Designing a nanobody against a RidA family protein

The target is a RidA family protein from Hyphomicrobiales, possibly a single domain of it. The site is a patch of helices and neighbouring loops, where small nonpolar residues lie among charged ones.

Target sequence: MNIQRINTRNLPHRGDSVTWNGCVHLSGIMPSDETVSIAEQTADVLREIEAQLANAGTSKAALISATVWLADLDRDFEGFNAVWRGWVDRDNLPARACVQAKLHGKGLLEIAAIAATPPV

Starting nanobody: EVQLQASGGGLVQPGGSLRLSCAASGIDLSNSVMSWYRQAPGKQREVVATIVNGKIPLYQDSVEGRFTISRDMAKNTVYLQMNSLKPEDTAVYFCNAVDLRHPTIEYWGQGTQVTVSS

Backbone model:
Amino acid sequence: MNIQRINTRNLPHRGDSVTWNGCVHLSGIMPSDETVSIAEQTADVLREIEAQLANAGTSKAALISATVWLADLDRDFEGFNAVWRGWVDRDNLPARACVQAKLHGKGLLEIAAIAATPPV
Amino acid sequence: EVQLQASGGGLVQPGGSLRLSCAASGIDLSNSVMSWYRQAPGKQREVVATIVNGKIPLYQDSVEGRFTISRDMAKNTVYLQMNSLKPEDTAVYFCNAVDLRHPTIEYWGQGTQVTVSS
């Protein structure tokens, strides 16, 4: 069974990513600064997604799906989505769900993503 | 109340440069997501560049390294500097804004035509 695990954050309960069967599964990513606007928090989370995809040998061009949880969907959807549209690979749009959830802490969003690995 | 006025389009040869301006009123660039979109004939409108809160630029891959989004806070204006223009960049360019204080409304300016041909 070829399961590859990356855990650079040394968290006791989850890794950064798990790769199996041609797919990279990222753990949910939350903003590092919970005090800034939804737009800045989104940009921060997307930058971290890129970094973790690169660590796992892939990129946003290979995104398959993204699940987006917003703490306040009505307030923050358009600000989130404007930043997302500026960031996403327009030629390789992933499947996306964007819903409201109560999040741990004071962050305004969390994103979990799945990407394909490039062929070897 | 919110008005976006895009200007600076024109006819240019391949390899040339243009600078687009989006003058905004009724919106604060430090609390907004401002974007440039373009629409070529027969194609869907697509985002080209975005600036988050007047500070953080984002670019589509096809223009990264050639286009630069920036702003002048005193003039409340966002710019798109377009260098190394290609015929594929021919489109009507639109300025877009989301005001983070009123985020349920997305604002669009009128387009400015950019034509790149020899």

Residues are numbered sequentially along each chain, not by an antibody scheme. All structures and binding effects here are computed, and only experiments could confirm them.

At the start, the nanobody's CDR2 lies against target A39, E40, A43, V83 and G86, while CDR1 and CDR3 meet at target A82. Each mutant is made from the incumbent, the best design so far, and compared with it. Replacements are always in the nanobody.

L29→F in CDR1 with H102→N in CDR3 is predicted to improve binding. Neither position touches the target steadily before or after, although nanobody L100 moves from target A39 to I38. The contacts do not explain the gain, and both replacements pass into the incumbent.

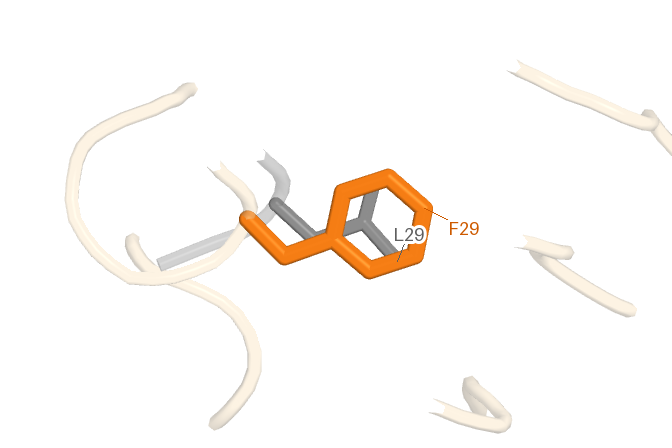
L29→F, with no target residue near enough to draw; close-ups show old side chains in gray, new ones in orange and target residues in blue. Throughout, dashed lines are the polar contacts of just the one model drawn; a bond that most other predictions lack is treated as absent in the text.

With V33→L in CDR1 and L100→N in CDR3, predicted affinity decreases sharply, and no reliable binding mode is found. In the incumbent, V33 rests on target A82 and V83, and L100 on target I38. A longer side chain may crowd the first spot, while a polar amide may suit the second poorly.

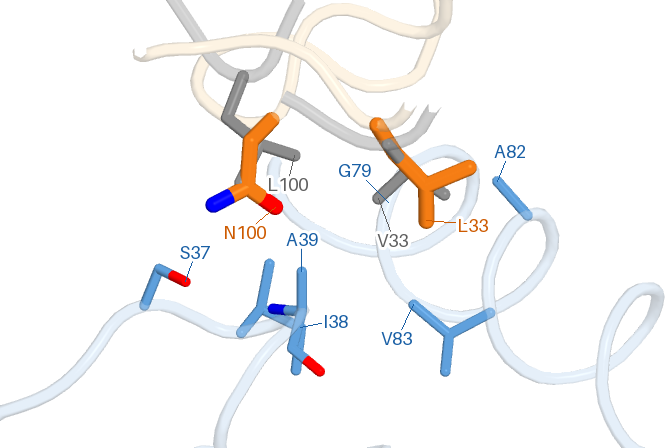
V33→L and L100→N overlaid on the incumbent's pose, near target I38, A82 and V83.

The CDR1 pair S30→D and V33→I is predicted to impair binding severely, leaving the pose uncertain. S30 has no lasting target contact, whereas isoleucine adds a methyl group at the position facing target A82 and V83. Space there may be tight, but the new charge could also be responsible.

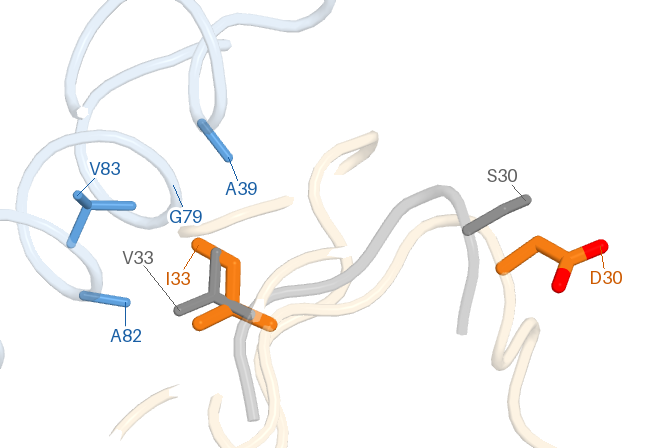
S30→D and V33→I overlaid on the incumbent's pose, near target A82 and V83.

Combining V52→L in CDR2 with E106→D in CDR3 causes a large decrease in predicted affinity, with no dependable pose. V52 fits against target A39, E40 and V83, and E106 forms a salt bridge with target R85. Leucine may be too bulky, or the shorter aspartate may fall short of the arginine.

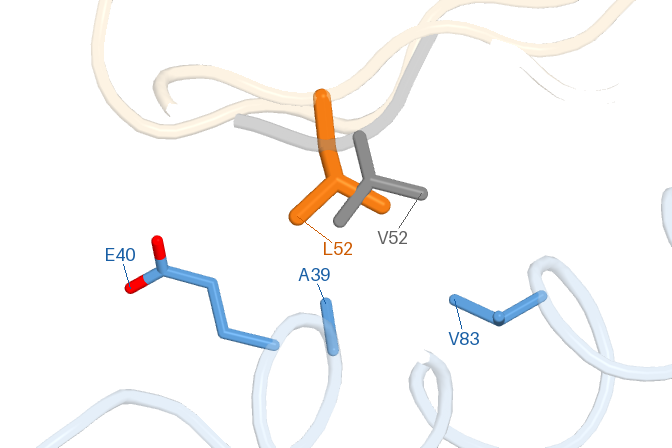
V52→L overlaid on the incumbent's pose, beside target A39, E40 and V83.

L58→F in CDR2 leaves predicted affinity about the same. Leucine touches only target G86, while the ring also reaches A43, R47, V83 and W87. The broader contact brings no clear gain here, so the incumbent stays.

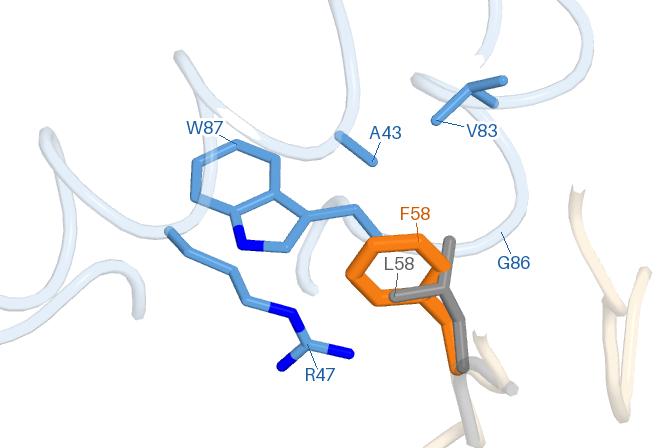
L58→F among target A43, R47, V83, G86 and W87.

V52→D with N96→Q in CDR3 is predicted to impair binding greatly, and the complex cannot be placed with confidence. N96 only grazes target R85. Aspartate at 52 would put a negative charge against nonpolar target A39 and V83 and near acidic E40, a plausible but unisolated cause.

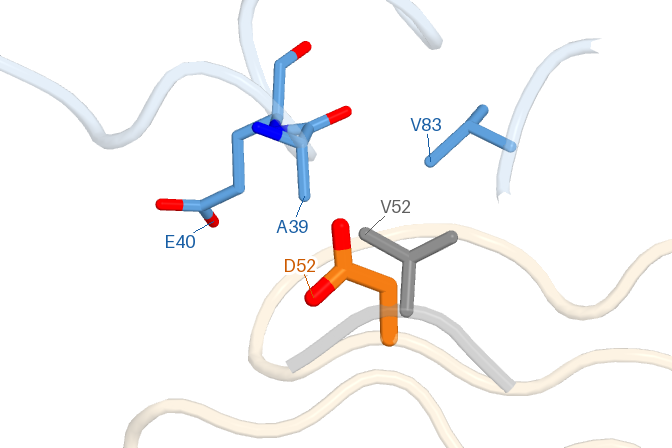
V52→D overlaid on the incumbent's pose, beside target A39, E40 and V83.

When L58→F is paired with T104→S in CDR3, predicted affinity increases. The ring trades target G86 for A43, R47 and W87, and the backbone of nanobody P57 gains a hydrogen bond to R47. Position 104 just brushes target E78 either way. Since F58 alone is neutral, the serine appears to contribute, though its own contacts do not show how. Both replacements are kept.

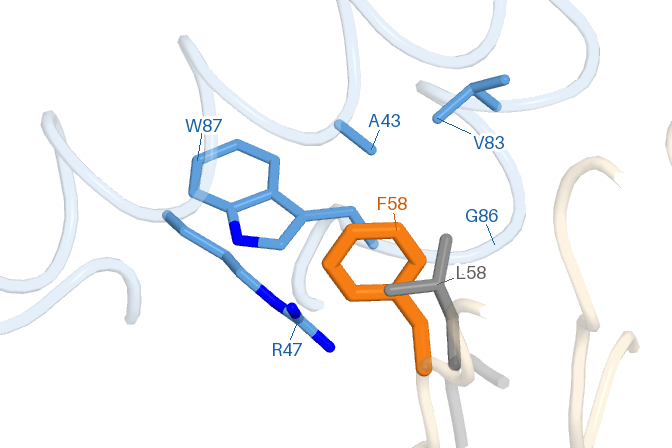
L58→F, here in the double mutant, with target A43, R47 and W87.

The CDR2 replacements I56→F and F58→Y are together predicted to impair binding. F56 adds target R47 to the isoleucine's contact with A43, while Y58 leaves those two for V83 and G86 and keeps W87. Hydrogen bonds to target S37, R47 and V88 disappear, though one to R85 appears. The two rings may compete for room, and the incumbent stands.

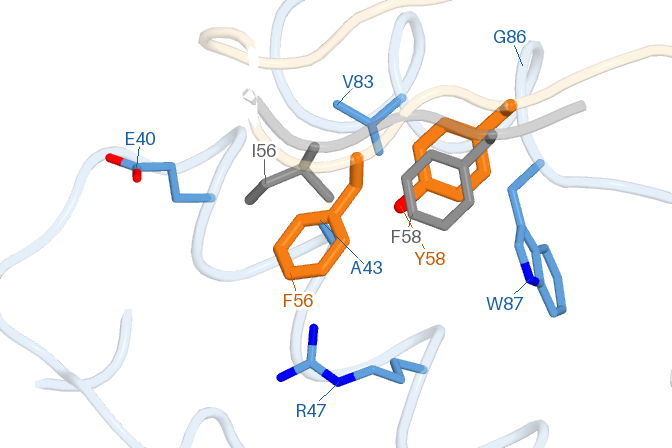
I56→F and F58→Y near target A43, R47, V83 and W87.

Predicted affinity hardly moves with I56→V and S104→R. The smaller valine loosens its contact with target A43, while arginine gains a salt bridge to target E78 and a hydrogen bond to the backbone of D74. These effects may cancel, and neither replacement is adopted.

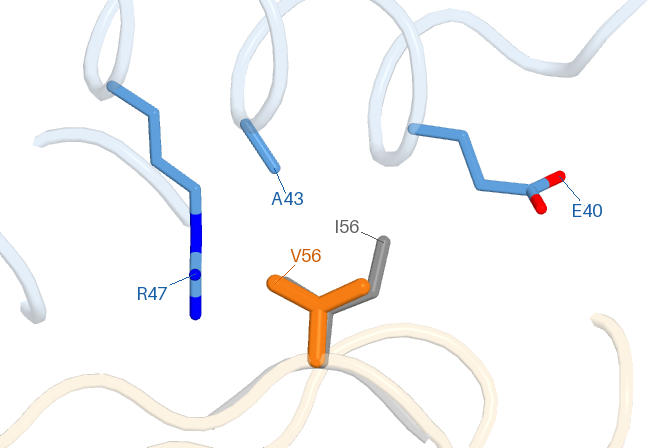
I56→V beside target E40, A43 and R47.

N31→D in CDR1 with N53→Q in CDR2 is predicted to impair binding severely and yields no trustworthy pose. N31 skims target S37, and N53 hydrogen-bonds to target S37 and E40. A longer amide could misalign those bonds, and an added acid near E40 could be repelled.

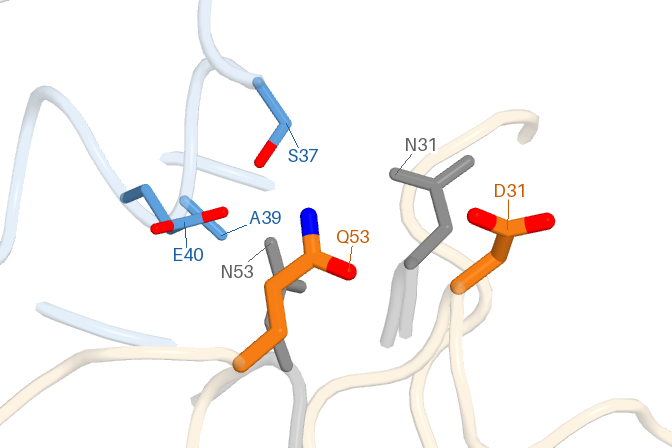
N31→D and N53→Q overlaid on the incumbent's pose, near target S37, A39 and E40.

For V52→S with L100→I, predicted affinity decreases steeply and the pose is again unresolved. Serine removes the nonpolar surface that V52 offers target A39 and V83. Isoleucine branches earlier than L100, which lightly touches target S37, I38, A39 and G79. Either change could spoil the fit.

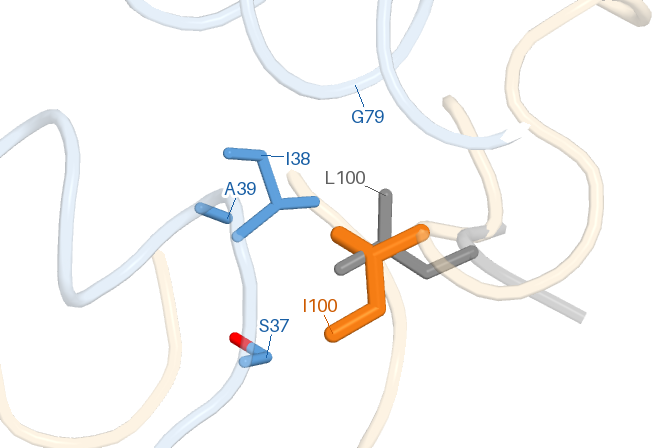
L100→I overlaid on the incumbent's pose, near target S37, I38, A39 and G79.

P57→Y in CDR2 is predicted to improve binding. Tyrosine only grazes target R47, giving up the backbone hydrogen bond that proline makes. Elsewhere, nanobody T50 gains a hydrogen bond to the backbone of target G86 and F58 reaches target L46, although contacts with target S37 and R90 are lost. The benefit may come from how the loop settles, and Y57 joins the incumbent.

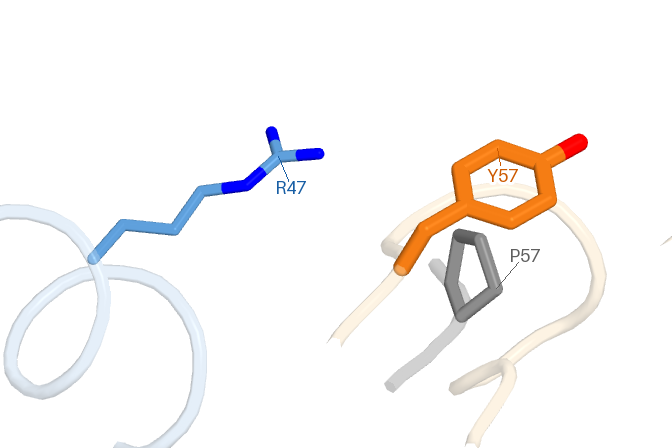
P57→Y beside target R47.

Y57→L with S104→T brings a large decrease in predicted affinity. Leucine has no steady target contact, and threonine only brushes target D74, R75 and E78, where serine now sits firmly against E78. The nanobody shifts, and its T50 loses hold of target G86 despite new polar contacts with target R85 and R90. The effects of the two replacements cannot be separated.

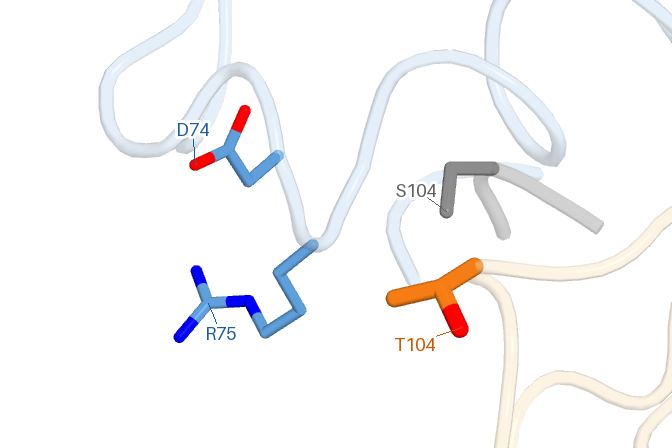
S104→T near target D74 and R75, with the incumbent overlaid on the mutant's pose.

Y57→S on its own is predicted to impair binding greatly. The backbone hydrogen bond to target R47 returns, but nanobody T50 loses its bond to target G86 and nanobody K55 its salt bridge to target E40. Tyrosine therefore seems to support the surrounding interface, despite touching little of the target itself.

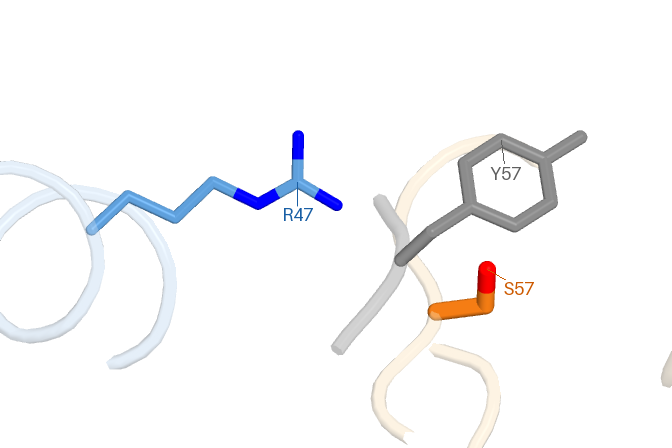
Y57→S beside target R47.

With F58→L, predicted affinity decreases sharply. Phenylalanine lies against target A43, L46, R47 and W87, whereas leucine loses L46 and only skims the rest. The pose shifts, and contacts with target K60, G86 and R90 are lost. The ring now appears to anchor the interface, although the same two residues are about equal in the earlier background.

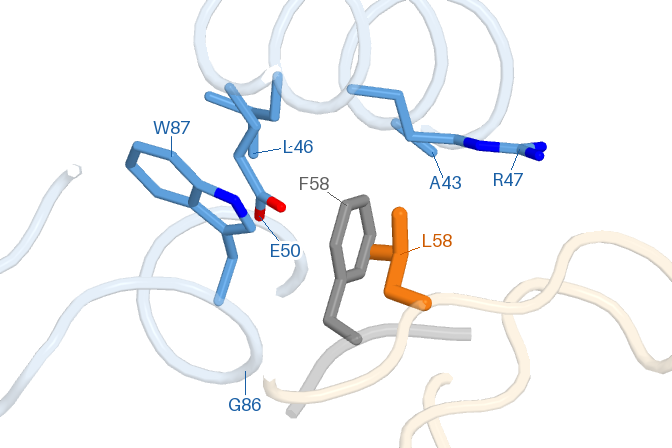
F58→L among target A43, L46, R47 and W87.

I56→F with P103→Y in CDR3 is predicted to impair binding. F56 keeps target E40, A43 and R47 and adds D44, while position 103 moves from target E78 and G79 to D74 and R75. The nanobody shifts and loses the hydrogen bond from its T50 to target G86, suggesting that the extra bulk displaces it.

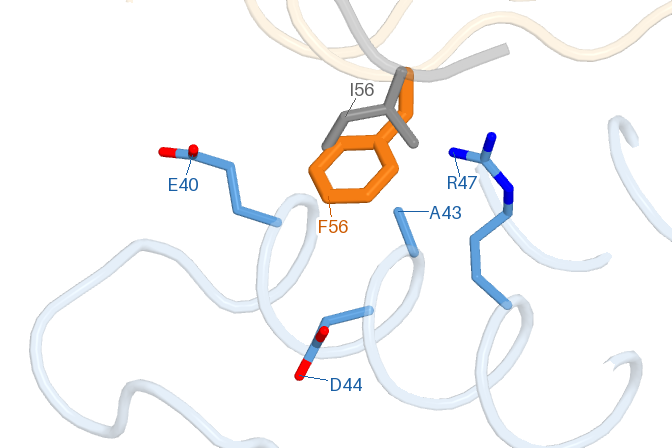
I56→F beside target E40, A43, D44 and R47.

F58→N with V98→N in CDR3 is predicted to impair binding severely, with no credible pose. Polar amides replace both the ring against target A43, L46, R47 and W87 and the valine against target A82. Loss of nonpolar packing is a likely explanation, though the share of each position is unknown.

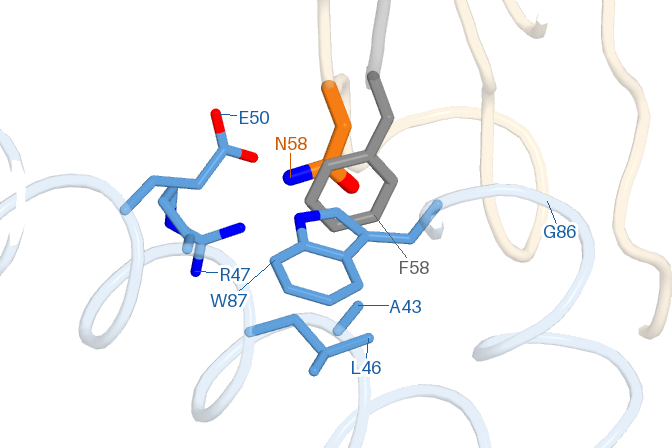
F58→N overlaid on the incumbent's pose, among target A43, L46, R47 and W87.

The best design carries L29→F, P57→Y, L58→F, H102→N and T104→S. Its interface is modelled with confidence, and its predicted affinity is far higher than that of the starting nanobody.

Final nanobody: EVQLQASGGGLVQPGGSLRLSCAASGIDFSNSVMSWYRQAPGKQREVVATIVNGKIYFYQDSVEGRFTISRDMAKNTVYLQMNSLKPEDTAVYFCNAVDLRNPSIEYWGQGTQVTVSS

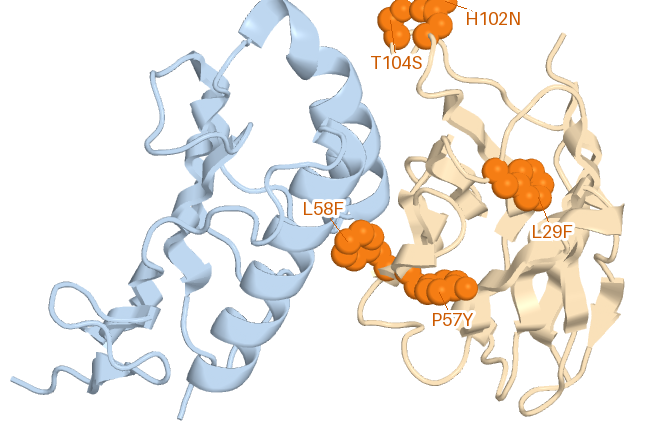
The final complex, with the target in pale blue, the nanobody in pale orange and the side chains that differ from the start as orange spheres.

Against this target, the predictions favor an interface centred on CDR2. The clearest preferences are the nanobody's F58, an aromatic ring against target A43, L46, R47 and W87, and its Y57, which seems to help indirectly. Compact nonpolar side chains suit the small residues of the target: nanobody V33 and V98 at target A82, V52 at A39 and V83, I56 at A43, and L100 at A39. Around them, the model retains polar contacts from nanobody N53 and K55 to target E40, from T50 to G86, and from E106 to R85, with S104 resting on E78.

The predictions disfavor leucine at 58 and serine at 57 in the final design. They also argue against resizing the valines at 33 and 52, putting polar groups on the nonpolar contacts, or placing a ring at 56, though that evidence comes only from double mutants. Extra contacts alone do not reliably raise predicted affinity, so a replacement is best judged by whether the rest of the interface stays in place.